Design review of an antibody Fv against a Geomonas nucleotidyltransferase domain-containing protein

Target sequence: MKTARLSIVLDPEEKELAEQLAAEYSHRTGTEMTLSSFVRHLIRQAALNATGESELNRQRLVLPPIRQKRRPRPRPSEQLAIYREEIKAIALAHHVTNVRIFGSTARGEDTSKSDLDLLVSPIKGETGLMELVKIAARVKKLIKVPVDVVLDTEIPEEHRGRIDKEAIAI

Starting Fv, heavy and light variable domains: VH: QVQLVQSGAEVKKPGASVKVSCKAFGYTFTNYFIHWVRQAPGQGLEWVGWIYPKSGETKYAQKFQGRVTMTRDTSISTAYMELSRLRSDDTAVYYCARGLSIDYWNALAVWGQGTMVTVSS VL: DIQMTQSPSSVSASVGDRVTIACRASQDIDYYLNWYQQRPGKAPQLLIYAADDLQTGVPSRFSGSGSGTDFTLTINSLQPEDFATYYCQQYFSTNYTFGGGTKLEIK

This is the structural model for those sequences.
Amino acid sequence: MKTARLSIVLDPEEKELAEQLAAEYSHRTGTEMTLSSFVRHLIRQAALNATGESELNRQRLVLPPIRQKRRPRPRPSEQLAIYREEIKAIALAHHVTNVRIFGSTARGEDTSKSDLDLLVSPIKGETGLMELVKIAARVKKLIKVPVDVVLDTEIPEEHRGRIDKEAIAI
Amino acid sequence: QVQLVQSGAEVKKPGASVKVSCKAFGYTFTNYFIHWVRQAPGQGLEWVGWIYPKSGETKYAQKFQGRVTMTRDTSISTAYMELSRLRSDDTAVYYCARGLSIDYWNALAVWGQGTMVTVSS
Amino acid sequence: DIQMTQSPSSVSASVGDRVTIACRASQDIDYYLNWYQQRPGKAPQLLIYAADDLQTGVPSRFSGSGSGTDFTLTINSLQPEDFATYYCQQYFSTNYTFGGGTKLEIK
């Protein structure tokens, strides 16, 4: 598959606005959009508008108002306190063992912008990459906090000492 | 009708421990975080930590790590805070508090009456 | 930790005055800020949550504003019962922190 990369320089305010708009669009539409995916979506919509598409198609690019307050987002440590057993059950149902946390949540430094970082052990011959994706998606749906799932066999060597030291079983 | 009722004042010597209780009324105790906040005489508010009663999970402010333990007894809807190796600068009123709602548990809407802990030789 | 700086540390005002109290966070905390009122000898009471949402039962003369790092509590038409100390508190991080307080004294 051929891809091309585009690097753009945004001032901090432009970057933050783009991230907010992507998040608000994802929320309104029930989609999970990265910043990159959202930018691609805007380019496609602009191209459709430039070709004289119907007024209805042009109106579909109505973004929500900026500064619209949302419900407070909890810290991952709070969601872990509430849903610990459910998080474990989801992970174990997807053929991993030894479910741990690491990162800012394990260090007690998590914020409303932090992900929940899970560290798991594979079961030989059973654990594929799709299982990690399923764990992340199902736990995120439950706790409303972004989730990252890492195999302990795939930790980059430069991070292994830190992660091994800070990881905490759940 | 929602209410938090704390144990009475304590006088302790340096090096001792104190355990303060906080009994909850009028709501489902296990569904809400309980926070502990202290206030030294003439001073501001200082967050000590929280407990989630259903799981028993805790988070402590870094300053208190190793000296504070928060527990609960769900059968009597009661949270506890124990502070060990007391020093004179631990003299304060200790409050328990509950969040506004299940969705807004970080806004401390319900407060106990406070428990004065005095540490003196 | 996120430091919360309140100013002024105290203020004297007359009944009927408009009073503003500032709270500054050491980093961007979005709108994750609460305001509390503490009358002498009493436990704190929640006034405002999420920067500008008024708690049930709080008089409409209280209002909050701001986002990011700079926040303001405003009391329009000060009443005698508003004599108290006011605290801001961030909940952006798990290590919750309070401002140092602003004591409001009535002349």

The site on this Geomonas protein had three parts: a basic, proline-containing loop from R67 to R75, a helical stretch from S77 to R84, and a second loop from G108 to K113. In the starting design, heavy F33, W50, Y52 and W105 gathered around E78, A81 and I82 of the target helix. The light chain covered both target loops, with help from heavy CDR3 along the basic one. Residues are numbered sequentially along each chain, not by an antibody scheme.

All structures and outcomes described here were computed, and none was measured in an experiment. Each mutant was made from the best design up to that point, called the template, and compared with it.

Heavy N106D likely diminished binding by a wide margin, according to the model. The asparagine, in CDR3, had hydrogen-bonded to target R75 and E78, whereas the mutant could not be placed reliably on the target. Aspartate has a similar shape but lacks the amide donor and would bring a negative charge next to target E78, a plausible cause of the loss.

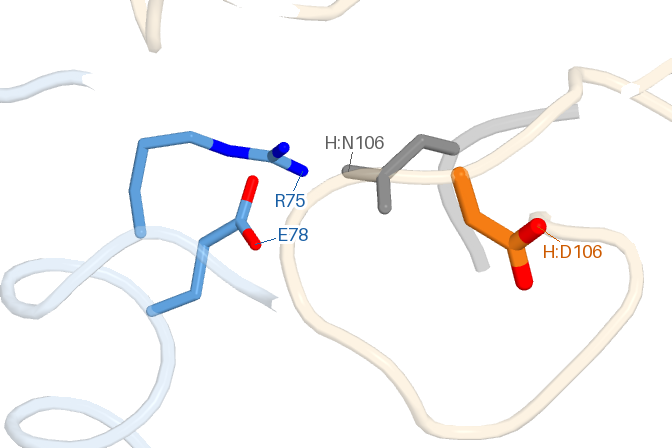
Heavy N106D is laid onto the template's pose, with the old side chain in gray, the new one in orange, and target R75 and E78 in blue. Only one of the repeated predictions is pictured each time, with dashes for its possible hydrogen bonds; the text follows the consensus of the predictions, so the two can differ.

As a variant of the template, light T94Y was predicted to be a far weaker binder. The CDR3 threonine had rested against target R75 and D110 and hydrogen-bonded to the backbone of G108 and D110. With tyrosine, the model found no dependable arrangement of the complex, which suggested that there was too little room for a ring between the two target loops.

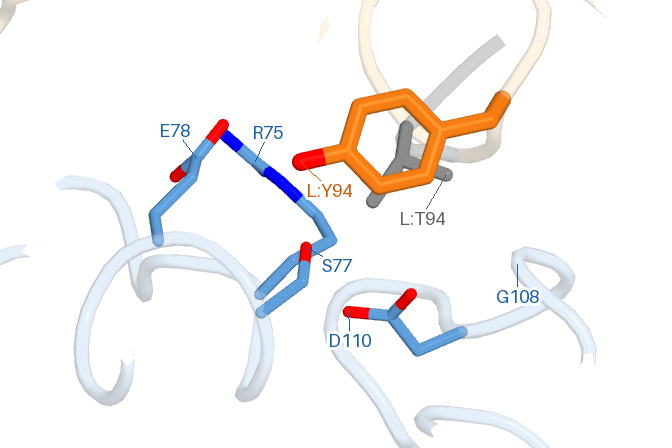
Light T94Y is laid onto the template's pose among target R75, S77, E78, G108 and D110.

Light S93A roughly matched the template in the predictions and was not kept. Serine and alanine alike only grazed target R75, D110 and T111 from this CDR3 position, so the hydroxyl appeared dispensable. Nearby, light Y31 gained contact with target P72, and light T94 traded its packing against target R75 for another hydrogen bond to the D110 backbone.

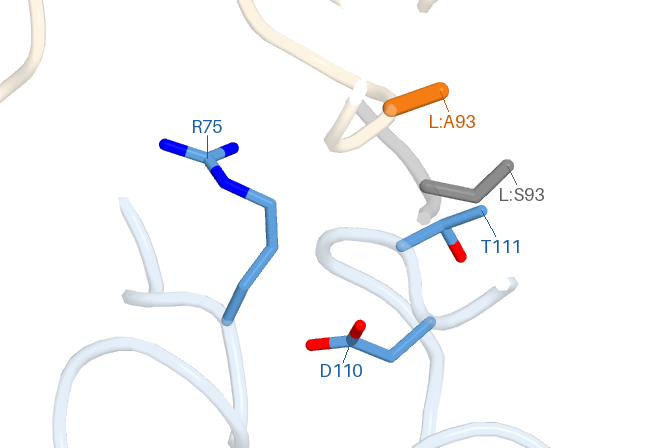
Light S93A is shown beside target R75, D110 and T111.

Following heavy E57D, the complex was predicted to be more stable, and this mutant became the template. Both acids, in CDR2, lay against target A81 and formed a salt bridge with R84. The differences arose elsewhere, as heavy W105 reached target Q79 and light T94 gained a hydrogen bond to target S77. The shorter aspartate may have held the same charge pair with less flexibility, or let the Fv settle a little differently.

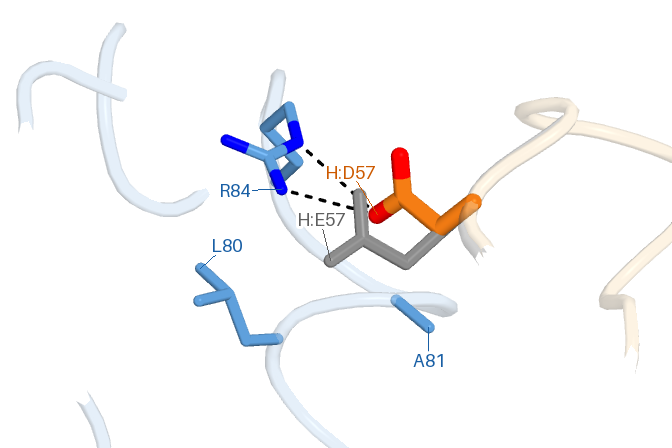
Heavy E57D is shown with target L80, A81 and R84, the earlier binder laid onto the new pose.

The light S93Y mutant was modelled as binding less tightly than the template and was set aside. Where serine had made only glancing contact, tyrosine packed against target E109 and T111, and new hydrogen bonds ran from light T94 to target D110 and from light Y96 to target R75. However, bonds were lost between heavy K59 and target G108, heavy N106 and target R75, and light F92 and target S112. Accommodating the ring seemingly cost the surrounding network more than it added.

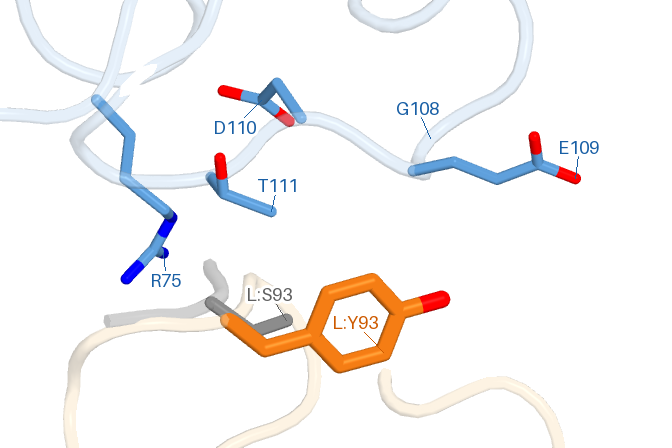
Light S93Y is shown with target R75 and G108 through T111.

With light T94S in place, the target was predicted to be engaged better than by the template, and the edit was carried forward alongside heavy E57D. Serine preserved the packing against target R75 and D110 and the main-chain bond to D110. It gave up the hydrogen bond to target S77 but added bonds to both the backbone and side chain of D110, while heavy W105 lost touch with target Q79. Taken with the tyrosine result, this pointed to a tight space in which a hydroxyl could orient better without threonine's methyl group.

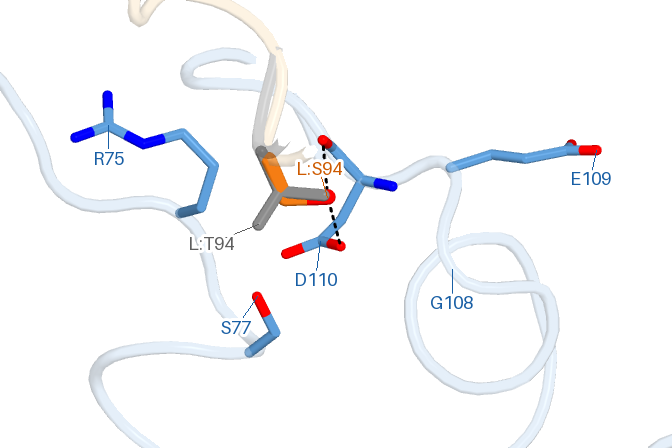
Light T94S is shown among target R75, S77, G108, E109 and D110.

By the model's account, heavy W50T greatly diminished binding. The CDR2 tryptophan had spread across S77, E78 and A81 of the target helix, and the threonine mutant gave no trustworthy bound structure. A small, branched side chain probably could not replace that broad, flat surface.

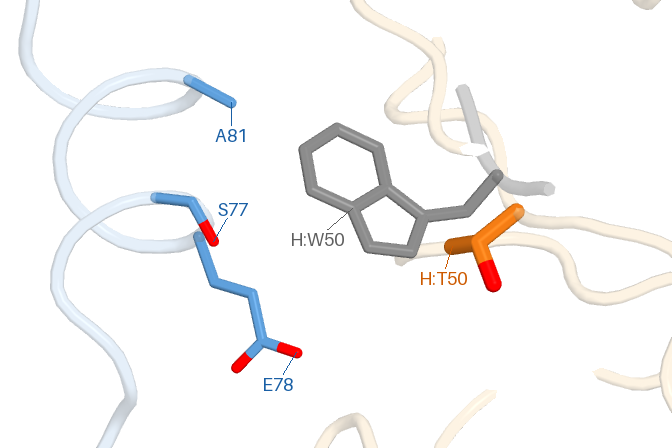
Heavy W50T is shown against target S77, E78 and A81.

Heavy Y104F was predicted to be about as effective a binder as the template, which stayed unchanged. The CDR3 tyrosine had packed against target P72, while phenylalanine held no consistent contact. Meanwhile light Y31 gained a hydrogen bond to the target R70 backbone, and light A50 and D52 engaged target K69, possibly offsetting the loss.

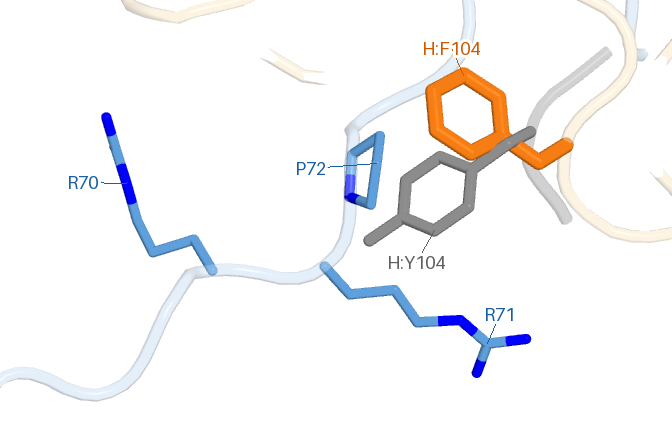
Heavy Y104F is shown near target R70, R71 and P72.

Light Y31P came out about level with the template in computed standing and was not adopted. Proline kept this CDR1 position's packing against target R70 but lost the tyrosine's hydrogen bond to the target R71 backbone. Neither that bond nor the aromatic ring appeared essential.

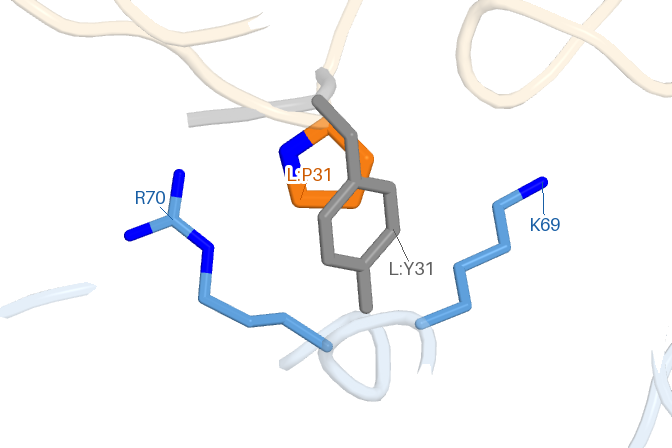
Light Y31P is shown with target K69 and R70, the earlier binder laid onto the new pose.

After heavy Y104L, the modelled complex was about equally stable, and the template was retained. Leucine lay against target P72 as tyrosine had, although the Fv shifted on the target. An aliphatic side chain could apparently cover the proline about as well as an aromatic one.

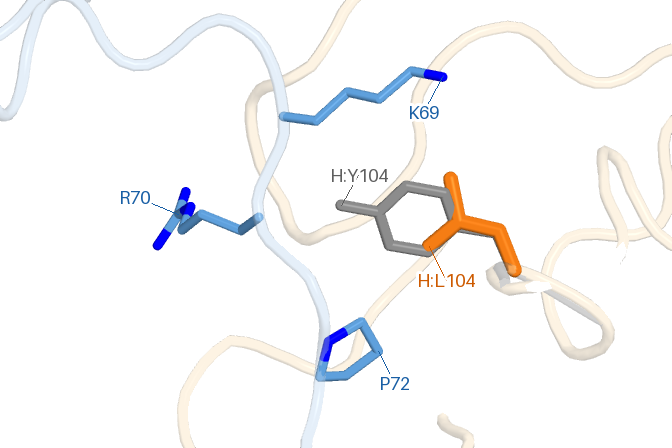
Heavy Y104L is shown with target K69, R70 and P72, the earlier binder laid onto the new pose.

The heavy Y52F mutant was expected to bind about as tightly as the template and was not carried forward. Both rings packed against target A81 and I82 from CDR2. Those side chains are nonpolar, which would explain why the tyrosine hydroxyl made little difference.

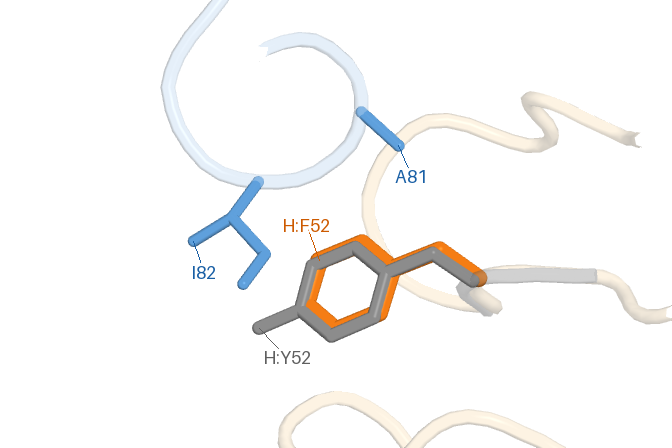
Heavy Y52F is shown against target A81 and I82.

With heavy W105D, predicted engagement of the target improved, and this mutant became the template. The CDR3 tryptophan had packed against target P74, E78 and I82 and hydrogen-bonded to E78, yet aspartate made no lasting contact. Heavy N106 also lost its bonds to target R75 and E78, while heavy Y104 gained a hydrogen bond to target R71 and packing against P74. The contacts alone did not explain the gain. Removing the bulky ring may have let heavy Y104 settle onto the basic loop, and the added negative charge may have suited that loop at a distance.

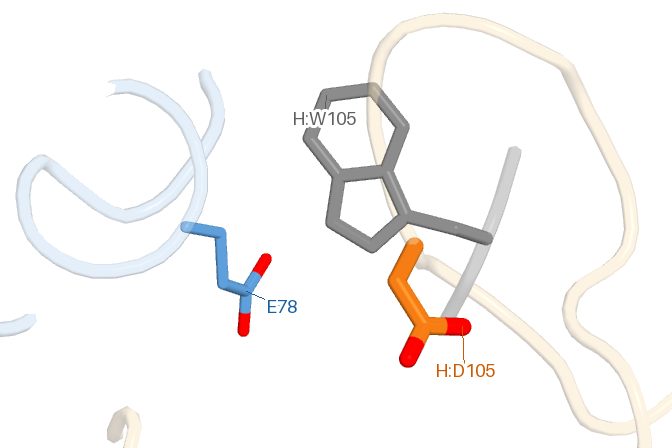
Heavy W105D is shown with target E78, the earlier binder laid onto the new pose.

Heavy Y104Q likely had little effect on binding, going by the model, and was not kept. Glutamine still lay against target P72 and P74, losing the tyrosine's contacts with R71 but bonding through its backbone to R75. Heavy N106 regained its hydrogen bond to target E78. One set of polar contacts seemed to have replaced another of similar value.

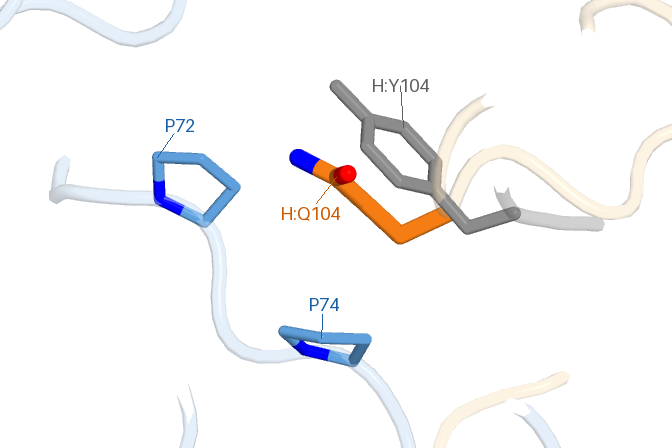
Heavy Y104Q is shown with target P72 and P74, the earlier binder laid onto the new pose.

Heavy F33H was computed to be a far weaker binder than the template. The CDR1 phenylalanine had covered target E78, A81 and I82. Histidine kept E78 and I82 but lost A81, and heavy Y104 came away from target P74. The drop was large for so modest a change in contacts, perhaps because a smaller, polar ring was costly to bury against this largely nonpolar patch.

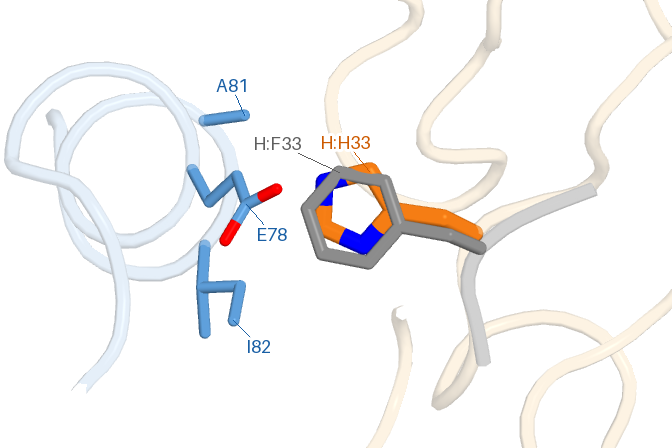
Heavy F33H is shown with target E78, A81 and I82, the earlier binder laid onto the new pose.

Light Q55H ranked about even with the template in predicted binding and was left out. Neither side chain made sustained contact with the target from this CDR2 position. The hydrogen bond from heavy Y104 to target R71 disappeared at no evident cost.

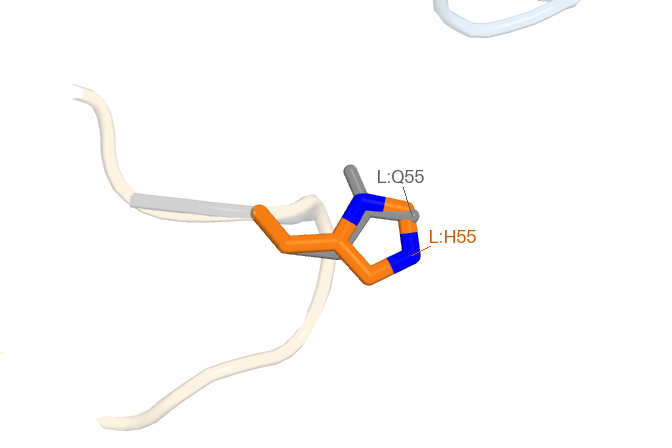
Light Q55H is shown with the earlier binder laid onto the new pose and no target residue close enough to draw.

Following light F92L, the complex was predicted to be less stable, so the template stood. The CDR3 phenylalanine had stretched along target T111, S112 and K113. Leucine kept the main-chain pairing with target S112 but lost the other hydrogen bond to that residue and packed only against K113. Elsewhere, light Y91 gained contact with target P72 and heavy Y104 lost its bond to target R71. Reduced coverage of the second loop was the likeliest cause.

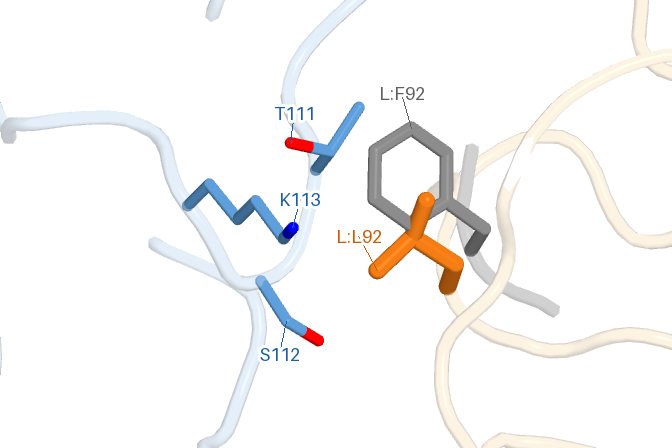
Light F92L is shown along target T111, S112 and K113.

The best design of the series combined heavy E57D, heavy W105D and light T94S. Its predicted binding ranked far above that of the starting Fv, and its interface was modelled with confidence.

Final Fv: VH: QVQLVQSGAEVKKPGASVKVSCKAFGYTFTNYFIHWVRQAPGQGLEWVGWIYPKSGDTKYAQKFQGRVTMTRDTSISTAYMELSRLRSDDTAVYYCARGLSIDYDNALAVWGQGTMVTVSS VL: DIQMTQSPSSVSASVGDRVTIACRASQDIDYYLNWYQQRPGKAPQLLIYAADDLQTGVPSRFSGSGSGTDFTLTINSLQPEDFATYYCQQYFSSNYTFGGGTKLEIK

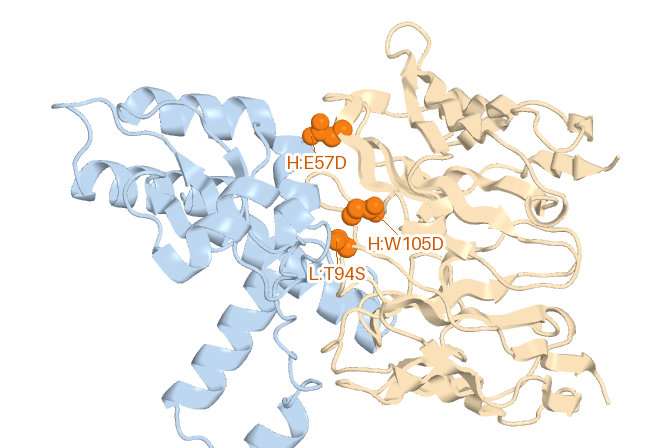
The whole final complex is shown with the target in pale blue, the binder in pale orange, and the side chains that differ from the start as orange spheres.

On the target helix, the predictions favored broad aromatic side chains over E78, A81 and I82: phenylalanine at heavy 33, tryptophan at heavy 50, and either tyrosine or phenylalanine at heavy 52. Beside them, aspartate was preferred to glutamate at heavy 57, opposite target R84. On the target's G108 to K113 loop, they favored phenylalanine at light 92, a small residue at light 93, and serine at light 94 to bond with target D110.

Along the target's basic loop the predictions were more permissive. Light 31 accepted proline, heavy 104 accepted aromatic, aliphatic and polar side chains, and heavy 105 did better with aspartate than with tryptophan despite losing its direct contacts. Light D52 and D53 paired with target R67 and K69 in the final model, although neither was varied. The predictions argued against smaller, polar replacements at heavy 33 and 50, bulky rings at light 93 and 94, loss of the ring at light 92, and an acid at heavy 106 next to target E78.